Designing an antibody against the toxin Tpa8

The site on Tpa8, a toxin from the scorpion Tityus pachyurus, poses a problem of mixed chemistry. Acidic side chains, an arginine and glycine-containing loops lie among tyrosines and other largely nonpolar groups. An antibody covering such a surface must compensate for the water it strips from each polar group.

Target sequence: ESLKNGYPVIEGGGSPDYGESAECGSEDSNSADNFCNDICTNVGGKSGDCCLGSCFCFDLPDEQKTVEVMDRTKEYCEFVE

Starting antibody variable domains: VH: QVQLQESGPGLVKPSETLSLTCTVSGFSISQAFWHWVRQAPGKGLEWLGVIVGGGSTEYNTPFTSRLTISVDTSKNQFSLKLSSVTAADTAVYYCARETVIFIFHWGQGTLVTVSS VL: EIVLTQSPDFQSVTPKEKVTITCRASQSVGSFLHWYQQKPDQSPKLLIKHASTLESGIPSRFSGSGSGTDFTLTINSLEAEDAATYYCQQDYTLKWTFGQGTKLEIK

This is the structural model for those sequences.
């Protein structure tokens, strides 16, 4: 079983353009991280956090589609946790 | 709803420092990339630099010696300082937000004129 | 530095005709290429993001295509309000660059 980190593509989950991860980053950081954890676990990830305006998920199944982002962004979100 | 508003003096004397602030509402300053862009009259768009919400910066190469971008999380603001200005720095200055999923917001722009 | 070169610099176009504007990057930017419209005394307005995705609220006569180094903005059936300057912009890195702009006028 392969695992990966990233921003999952979720049907109806944010921007209508991609079905990208739900947006986050409004004012309550505890609420945002809880929200992202629920989003991420619903798609098979272990956990998730709000990072740079969208839910970043840890340990997603390899078959879960993820948004293509700048390489530096993914690395940043993995280390800030 | 996310809004960005530039503020600062519209007139700056040559050799002095141009100082602008972008006030952000509706979104945490820590959760995006925050850019400054300018446009001289009749010219194209020129990127100046970016600050990531945690304080890391990148500057356009010609400006590395004169430009400072900073964030004040307590006020949900980020700022630009450009030292040693000349008439060539006369432009409309825009602040802009970028998220990792390509959500962009631009301020309305503020004209800064460098003149004696 | 990633240089974006637009073509043409200027175009005068009859209403209802199709307009094509190109943007060529000096190195691959993947799909990290965006298109803006700017009218006099206004901030840039995003039209197309990530090469081909139409921004919410933008008319469907606008479309984008391309990847890597060659990108195209297309306006099907040009309307009078489309007179503006158009810019491409890349964010492949955090250091944005813009094309030099393409000014469209209506005959």
């Amino acid at each position: 079983e392969s695992l990966k980190n990233g921003y999952p593509v979720i049907e109806g989950g944010g921007s209508p353009d991609y079905g990208e991860s739900a947006e986050c980053g409004s004012e309550d950081s505890n609420s945002a991280d809880n929200f992202c954890n629920d989003i991420c676990t619903n798609v098979g990830g272990k956990s998730g956090d709000c990072c740079l305006g969208s839910c970043f998920c840890f340990d997603l199944p390899d078959e879960q589609k993820t948004v293509e982002v700048m390489d530096r962004t993914k690395e940043y979100c993995e280390f800030v946790e | 709803q996310v809004q960005l508003q530039e503020s600062g003096p519209g007139l700056v004397k040559p050799s002095e420092t141009l100082s602008l602030t972008c006030t952000v509402s509706g979104f945490s300053i820590s959760q995006a990339f925050w850019h400054w862009v300018r446009q001289a009259p009749g010219k194209g768009l020129e990127w100046l630099g970016v600050i990531v919400g945690g304080g890391s910066t990148e500057y356009n190469t010609p400006f590395t010696s004169r430009l400072t971008i900073s964030v004040d999380t307590s006020k949900n603001q980020f700022s630009l300082k450009l030292s040693s200005v000349t008439a060539a720095d006369t432009a409309v200055y825009y602040c802009a937000r970028e998220t990792v999923i390509f959500i962009f917001h631009w301020g309305q722009g503020t004209l800064v004129t460098v003149s004696s | 530095e990633i240089v974006l070169t637009q073509s043409p610099d200027f175009q005068s176009v009859t209403p209802k005709e199709k307009v094509t504007i190109t943007c060529r990057a000096s190195q691959s930017v993947g799909s990290f290429l965006h298109w803006y419209q700017q009218k006099p005394d206004q901030s840039p307005k995003l039209l197309i993001k990530h090469a081909s995705t139409l921004e919410s609220g933008i008319p469907s006569r606008f479309s984008g295509s391309g990847s890597g180094t060659d990108f195209t903005l297309t306006i099907n059936s040009l309307e009078a309000e489309d007179a503006a300057t158009y810019y491409c912009q890349q964010d492949y890195t955090l250091k944005w660059t813009f094309g030099q702009g393409t000014k469209l006028e209506i005959k």

All structures and binding outcomes here were computed by a model, and none was measured. Numbering runs sequentially along each chain, without a standard antibody scheme. Antibody residues are labelled heavy-chain or light-chain, and all others belong to the toxin. Each step altered the parent sequence, meaning the best design up to that point.

Step 1 made the swap light-chain D91E in the binding loop CDR-L3, where aspartate grazed the toxin's M70. Carrying it, the antibody was predicted to bind more strongly, and it became the parent sequence. Glutamate also only grazed M70, while heavy-chain T99 gained contact with G53 and heavy-chain Q31 lost a hydrogen bond to that glycine. These contacts did not clearly explain the gain.

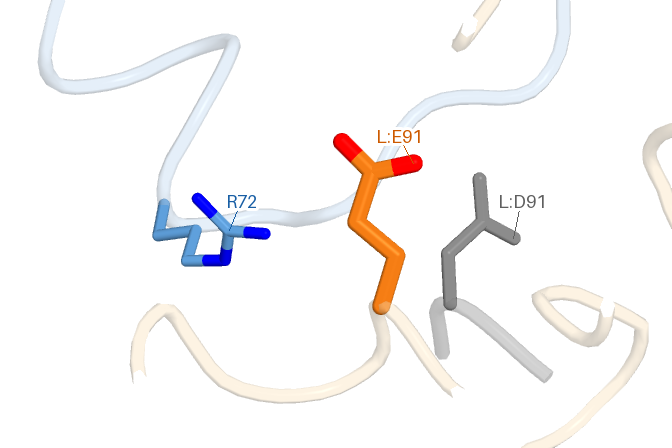
Light-chain D91E near toxin R72, with the old side chain gray, the new one orange and the toxin's residues blue. Throughout, dashed lines are the polar contacts of just the one model drawn; the description keeps to bonds found in a majority of the models.

Step 2 tried heavy-chain V52Y in CDR-H2, where valine brushed Y76. The variant was a comparable predicted hit, so the parent sequence stayed. The new ring lay against Y76, but heavy-chain T99 left G53, suggesting an exchange of contacts with little net benefit.

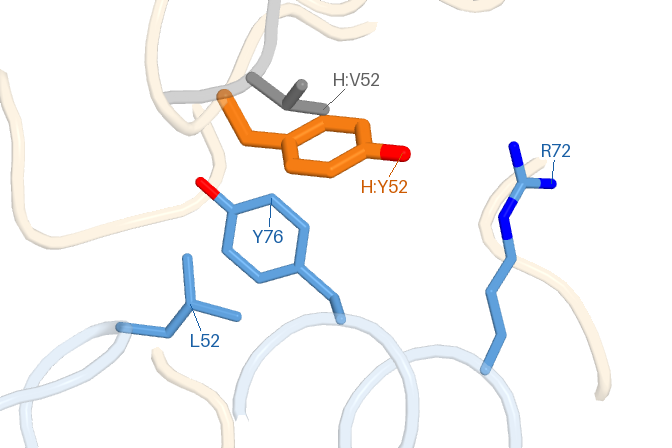
Heavy-chain V52Y with toxin L52, R72 and Y76.

Step 3 introduced light-chain E91T, replacing the glutamate at the edge of M70. Modelled binding deteriorated versus the parent sequence, and the swap was dropped. No reliable bound structure emerged, so the idea that a short, branched, neutral side chain suited this position poorly remained a guess.

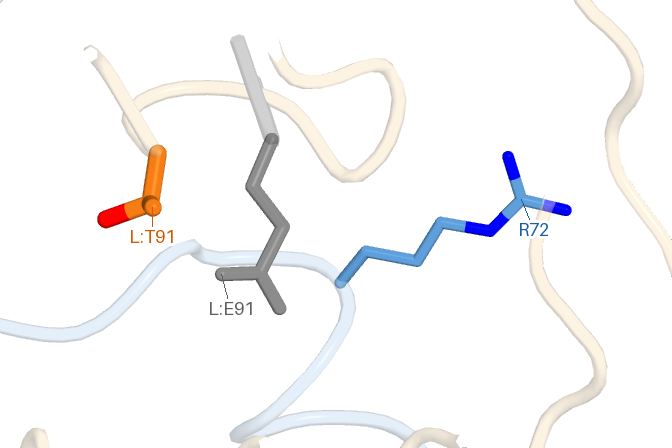
Light-chain E91T near toxin R72.

Step 4 made light-chain H50M in CDR-L2, where histidine rested on Y18. The predicted outcome was essentially unchanged affinity, and histidine stayed. Methionine touched both Y18 and E68, so its flexible chain apparently stood in for the ring without improving on it.

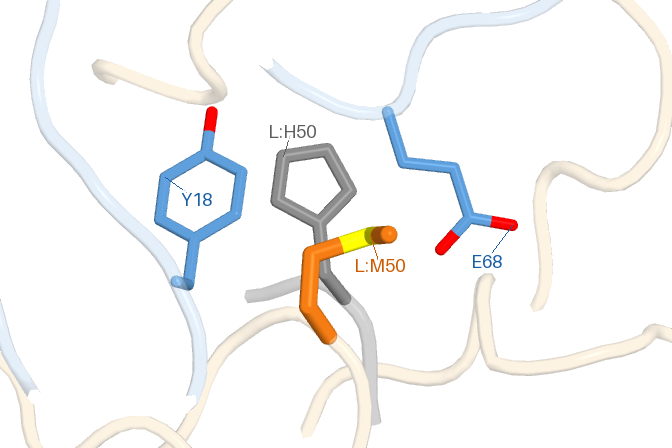
Light-chain H50M with toxin Y18 and E68.

Step 5 combined heavy-chain G54S/T99I. The CDR-H2 glycine had skimmed Y76, and the CDR-H3 threonine had rested on G53. In silico, affinity declined relative to the parent sequence, and neither swap was kept. Serine still only skimmed Y76, while isoleucine touched L52 and G53, and heavy-chain Q31 lost contact with G25. Added bulk may have disturbed the fit, but neither swap could be blamed alone.

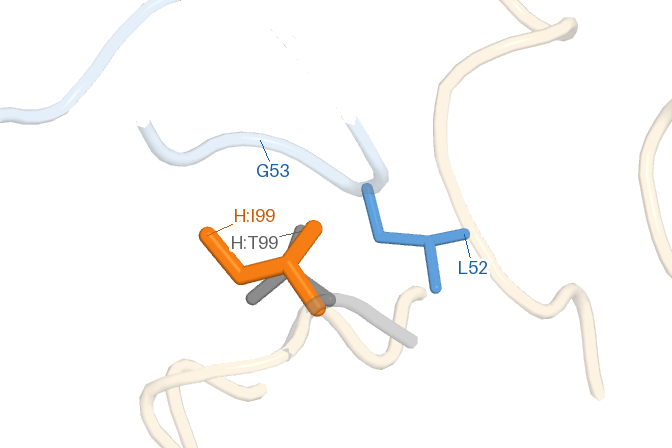
Heavy-chain T99I with toxin L52 and G53.

Step 6 paired heavy-chain S56I/light-chain L94Y. The CDR-H2 serine had no consistent partner, and the CDR-L3 leucine just reached R72. Carrying both swaps, the antibody was expected to bind more strongly, and it became the parent sequence. Isoleucine settled against Y76, tyrosine lay against M70 and R72, and heavy-chain V52 gained contact with the toxin's L52. Covering more nonpolar surface plausibly helped, although this step could not divide the credit.

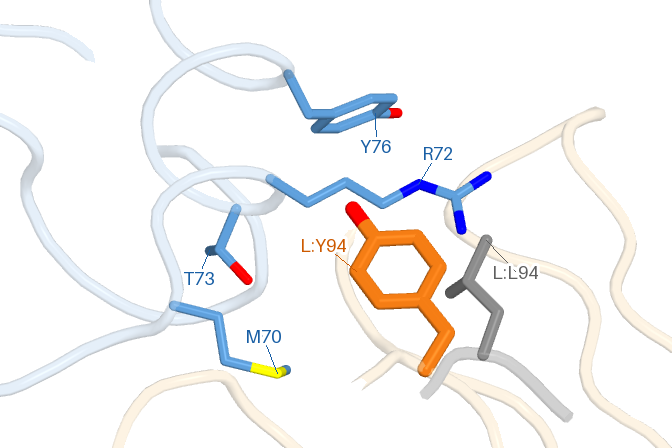
Light-chain L94Y with toxin M70, R72, T73 and Y76.

Step 7 made heavy-chain F33Y, adding a hydroxyl to the CDR-H1 ring that lay on L52. The variant was a weaker predicted hit than the parent sequence and was set aside. Tyrosine retained L52 and hydrogen-bonded to T73, while heavy-chain Q31 traded a bond to the G53 backbone for one to C51. The hydroxyl's new bond may not have repaid the cost of shedding water and rearranging its neighbours.

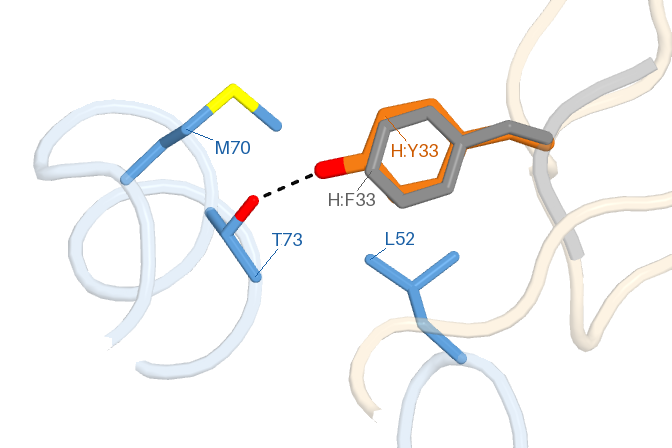
Heavy-chain F33Y with toxin L52, M70 and T73.

Step 8 revisited heavy-chain V52Y, now that valine contacted both the toxin's L52 and Y76. Computed binding held steady versus the parent sequence, which was retained. Tyrosine kept both contacts and hydrogen-bonded to R72, but heavy-chain Q31 lost its bond to the C50 backbone. Again, gains and losses seemed to cancel.

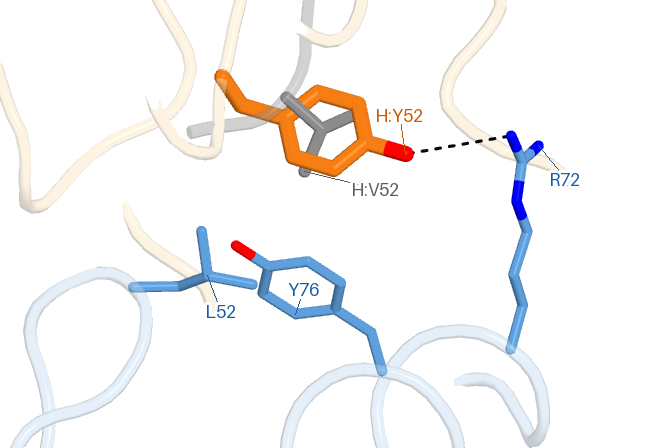
Heavy-chain V52Y beside toxin L52, R72 and Y76.

Step 9 tried heavy-chain Q31I in CDR-H1. Glutamine had lain against G25 and C50, hydrogen-bonded to the backbones of C50, L52 and G53, and also bonded to G53 through its own backbone. The predicted outcome was a loss of affinity, so glutamine stayed. Isoleucine touched G25 and G53 without those bonds, and the antibody shifted, parting heavy-chain F27 from G25 and heavy-chain F33 from L52. A hydrocarbon cannot replace an amide's hydrogen bonds, which probably held this loop in place.

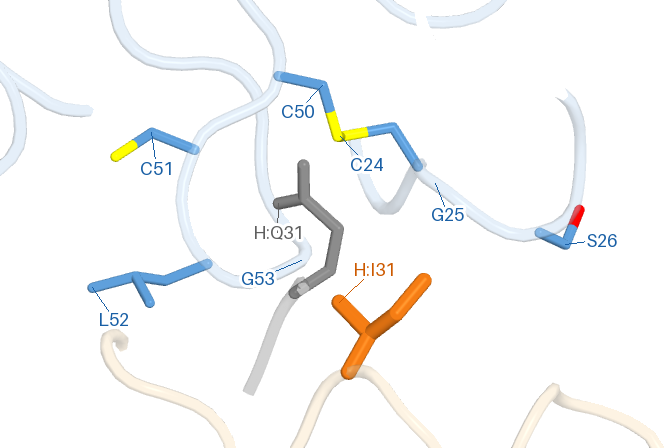
Heavy-chain Q31I with toxin C24 to S26 and C50 to G53.

Step 10 combined heavy-chain S28F/light-chain Y94E. The CDR-H1 serine had bonded backbone to backbone with G25, and the tyrosine had covered M70 and R72. In silico, affinity fell below that of the parent sequence, and the pair was discarded. Phenylalanine preserved the backbone bond and reached S26, E27 and D28. Glutamate formed a salt bridge with R72 but gave up M70, and heavy-chain Q31 lost hold of C50. Those losses may have outweighed the additions, with either swap responsible.

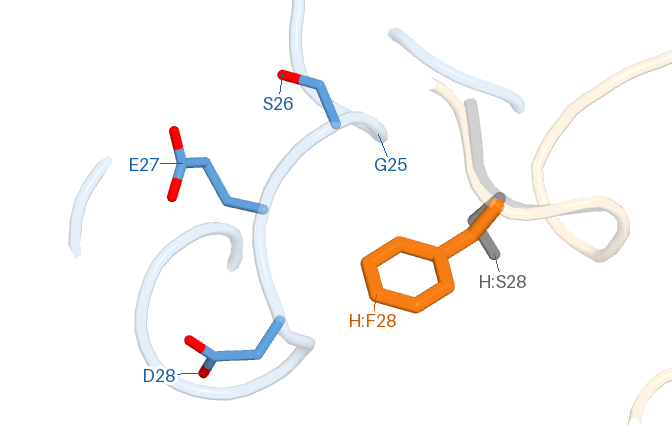
Heavy-chain S28F with toxin G25, S26, E27 and D28.

Step 11 made light-chain Y94H alone, again replacing the ring on M70 and R72. Carrying histidine, the antibody was predicted to bind more weakly than the parent sequence, which stayed. The new residue touched D71, bonded to it through the backbone and hydrogen-bonded to T73. These new polar partners may have pulled the interface out of register, since heavy-chain Q31 lost its G25 contact and C50 bond.

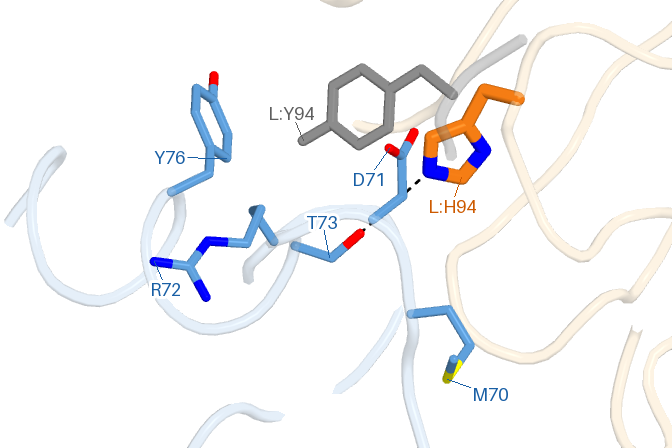
Light-chain Y94H with toxin M70, D71, R72, T73 and Y76.

Step 12 introduced heavy-chain V52L, lengthening the side chain that met the toxin's L52 and Y76. The modelled variant was probably a weaker hit than the parent sequence and was not kept. Leucine found no lasting contact, and heavy-chain I56 came off Y76. Because the larger tyrosine had been tolerated, shape seemed a likelier difficulty than size.

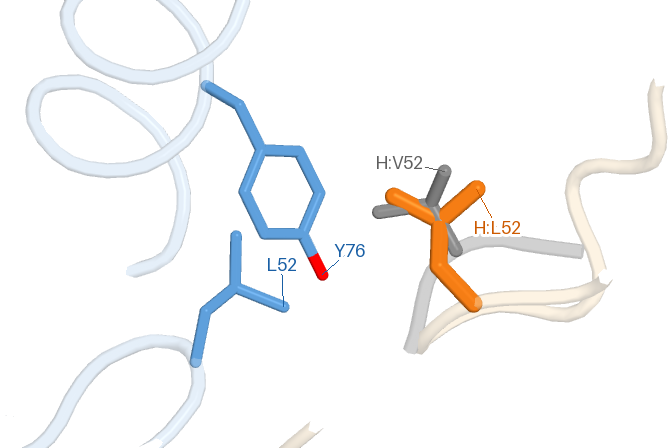
Heavy-chain V52L with toxin L52 and Y76.

Step 13 paired heavy-chain F27M/light-chain Y94D, replacing the CDR-H1 ring on G25 and the CDR-L3 ring on M70 and R72. Predicted binding deteriorated sharply versus the parent sequence, and both swaps were dropped. Methionine had no stable partner, aspartate scarcely reached R72, and the antibody moved, breaking the bond between heavy-chain S28 and G25. Removing both rings may have unseated it, though their separate effects were unknown.

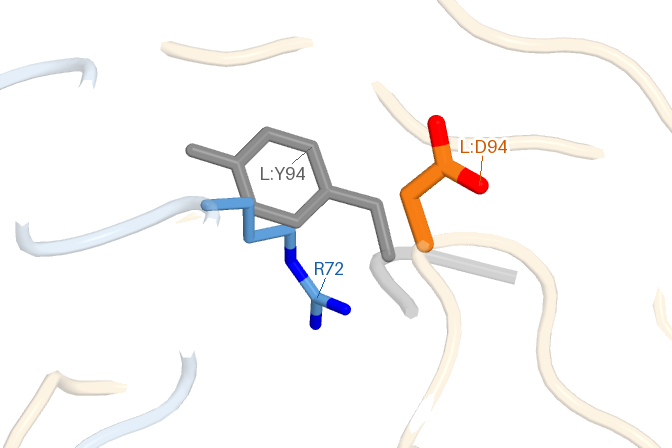
Light-chain Y94D near toxin R72, with the old antibody overlaid on the new pose.

Step 14 made light-chain Y94L, restoring leucine where tyrosine met M70 and R72. The prediction was no appreciable change in affinity, so tyrosine remained. Leucine made no steady contact, although heavy-chain F33 picked up M70. With tyrosine apparently dispensable, heavy-chain S56I was the likelier source of the gain in step 6.

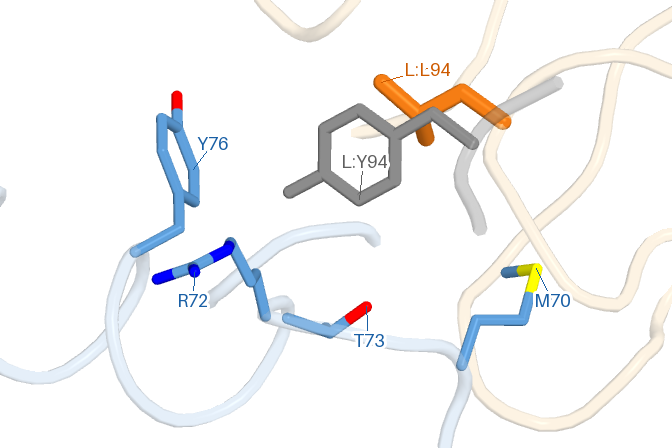
Light-chain Y94L with toxin M70, R72, T73 and Y76.

Step 15 tried heavy-chain G53L in CDR-H2, where glycine lightly touched L52 and Y76. In silico, affinity was on par with the parent sequence, which was retained. The new residue bonded to Y76 through its backbone, and its side chain appeared to find nothing useful to cover.

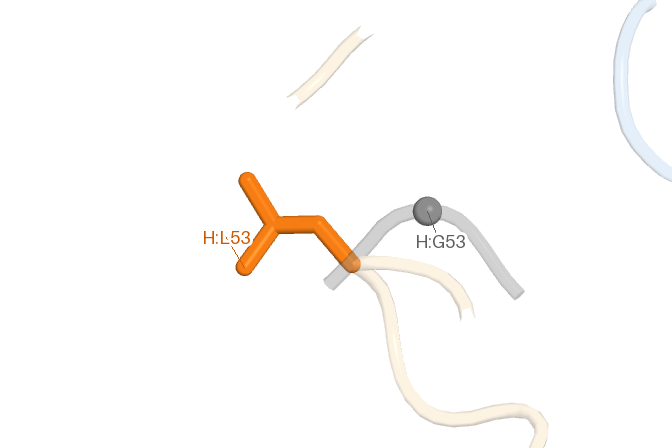
Heavy-chain G53L, with the old antibody overlaid on the new pose.

Step 16 made light-chain T93S in CDR-L3, where threonine grazed M70. Carrying serine, the antibody was predicted to bind more strongly, and it became the parent sequence. Serine hydrogen-bonded to R72 through both its backbone and its side chain. Losing the methyl group probably let it turn toward the arginine while keeping a hydroxyl to offer.

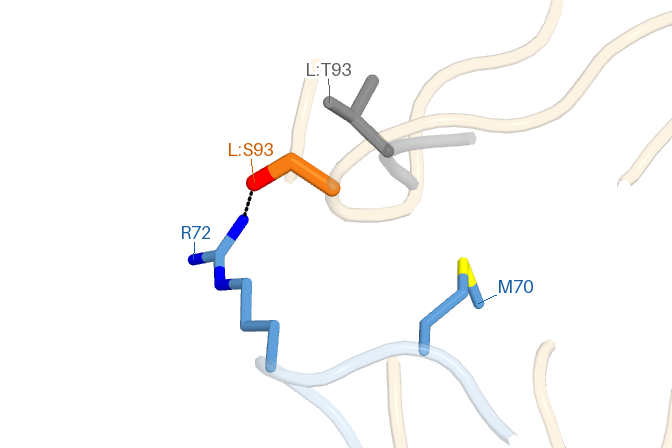
Light-chain T93S with toxin M70 and R72.

Step 17 combined heavy-chain I101N/light-chain E91T. The CDR-H3 isoleucine had lain against Y18 and E23, and the glutamate now rested on M70. The variant was a far weaker predicted hit than the parent sequence and was rejected. Asparagine moved to E20 and S21, hydrogen-bonding to S21 and S54, while threonine lost M70. Polar bonds seemed a poor exchange for that packing, but the light-chain swap had already been unfavorable alone, leaving asparagine's share uncertain.

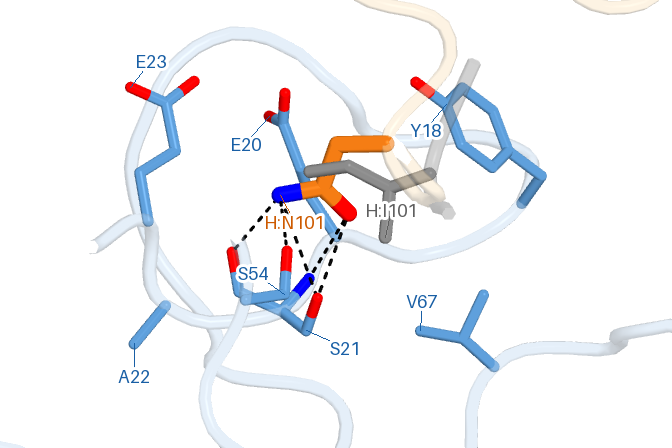
Heavy-chain I101N with toxin residues including Y18, E20, S21, E23 and S54.

Step 18 made heavy-chain V52G/T99E, where valine had touched the toxin's L52 and threonine its G53. Computed binding worsened versus the parent sequence, and neither swap was kept. Neither new residue held a contact, the antibody shifted, and heavy-chain I56 left Y76. A gap left by glycine, a poorly placed charge, or both could have been responsible.

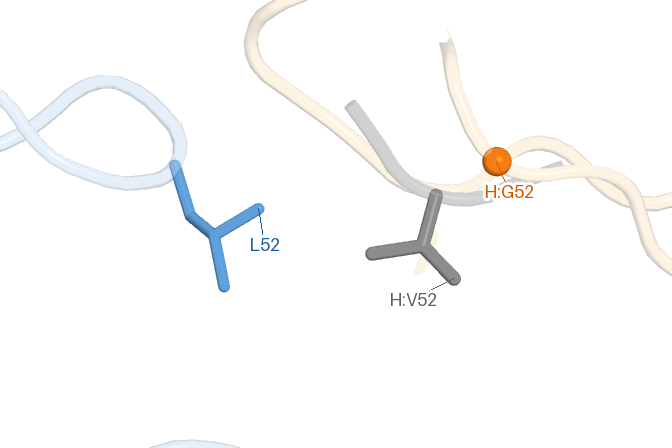
Heavy-chain V52G with toxin L52.

Step 19 introduced light-chain T53M in CDR-L2, where threonine brushed P16. In silico, affinity roughly matched that of the parent sequence, so threonine stayed. Methionine reached D17 and Y18, but ordering such a flexible side chain may have cost as much as those contacts returned.

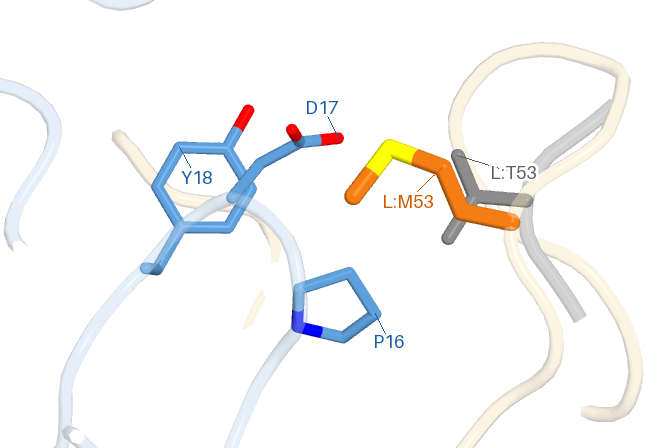
Light-chain T53M with toxin P16, D17 and Y18.

The best design came from step 16 and carried heavy-chain S56I with light-chain D91E/T93S/L94Y. It was predicted to bind far better than the starting antibody, with moderate confidence in the modelled interface.

Final sequence: VH: QVQLQESGPGLVKPSETLSLTCTVSGFSISQAFWHWVRQAPGKGLEWLGVIVGGGITEYNTPFTSRLTISVDTSKNQFSLKLSSVTAADTAVYYCARETVIFIFHWGQGTLVTVSS VL: EIVLTQSPDFQSVTPKEKVTITCRASQSVGSFLHWYQQKPDQSPKLLIKHASTLESGIPSRFSGSGSGTDFTLTINSLEAEDAATYYCQQEYSYKWTFGQGTKLEIK

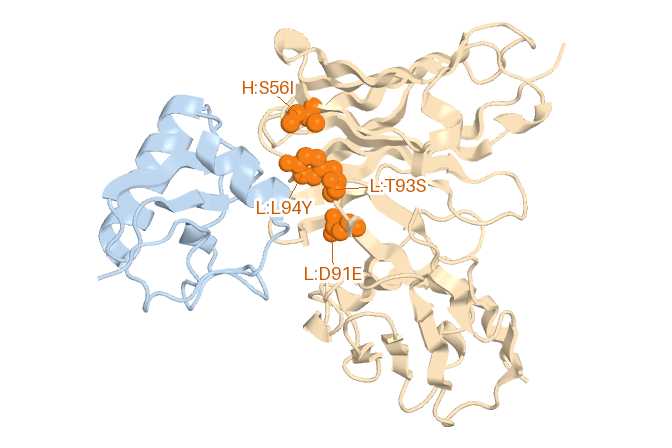
The whole final complex, with the toxin pale blue, the antibody pale orange and the side chains that differ from the start as orange spheres.

Overall, the predictions favored an antibody that met the toxin's exposed backbone with hydrogen bonds and its nonpolar patches with closely fitting side chains. Heavy-chain Q31 supplied an amide for the backbone around C50 to G53, while heavy-chain F27 and the backbone of heavy-chain S28 held G25. Nonpolar heavy-chain residues F33, V52 and V100 surrounded the toxin's L52, heavy-chain I56 covered Y76, and heavy-chain I101 met Y18 and E23. Light-chain F32 lay across E68 to M70, although it and heavy-chain V100 were never varied. Around M70 and R72, the favored design offered glutamate at light-chain 91, a small hydroxyl at light-chain 93 and a salt bridge from heavy-chain E58, with tyrosine or leucine acceptable at light-chain 94.

The predictions argued against isoleucine at heavy-chain 31, tyrosine at heavy-chain 33, threonine at light-chain 91, histidine at light-chain 94 and probably leucine at heavy-chain 52. Acids at light-chain 94 and replacements for heavy-chain T99 also looked unfavorable, but were seen only in paired swaps. Extra contacts often brought no predicted benefit, so each is best weighed against what it displaces elsewhere.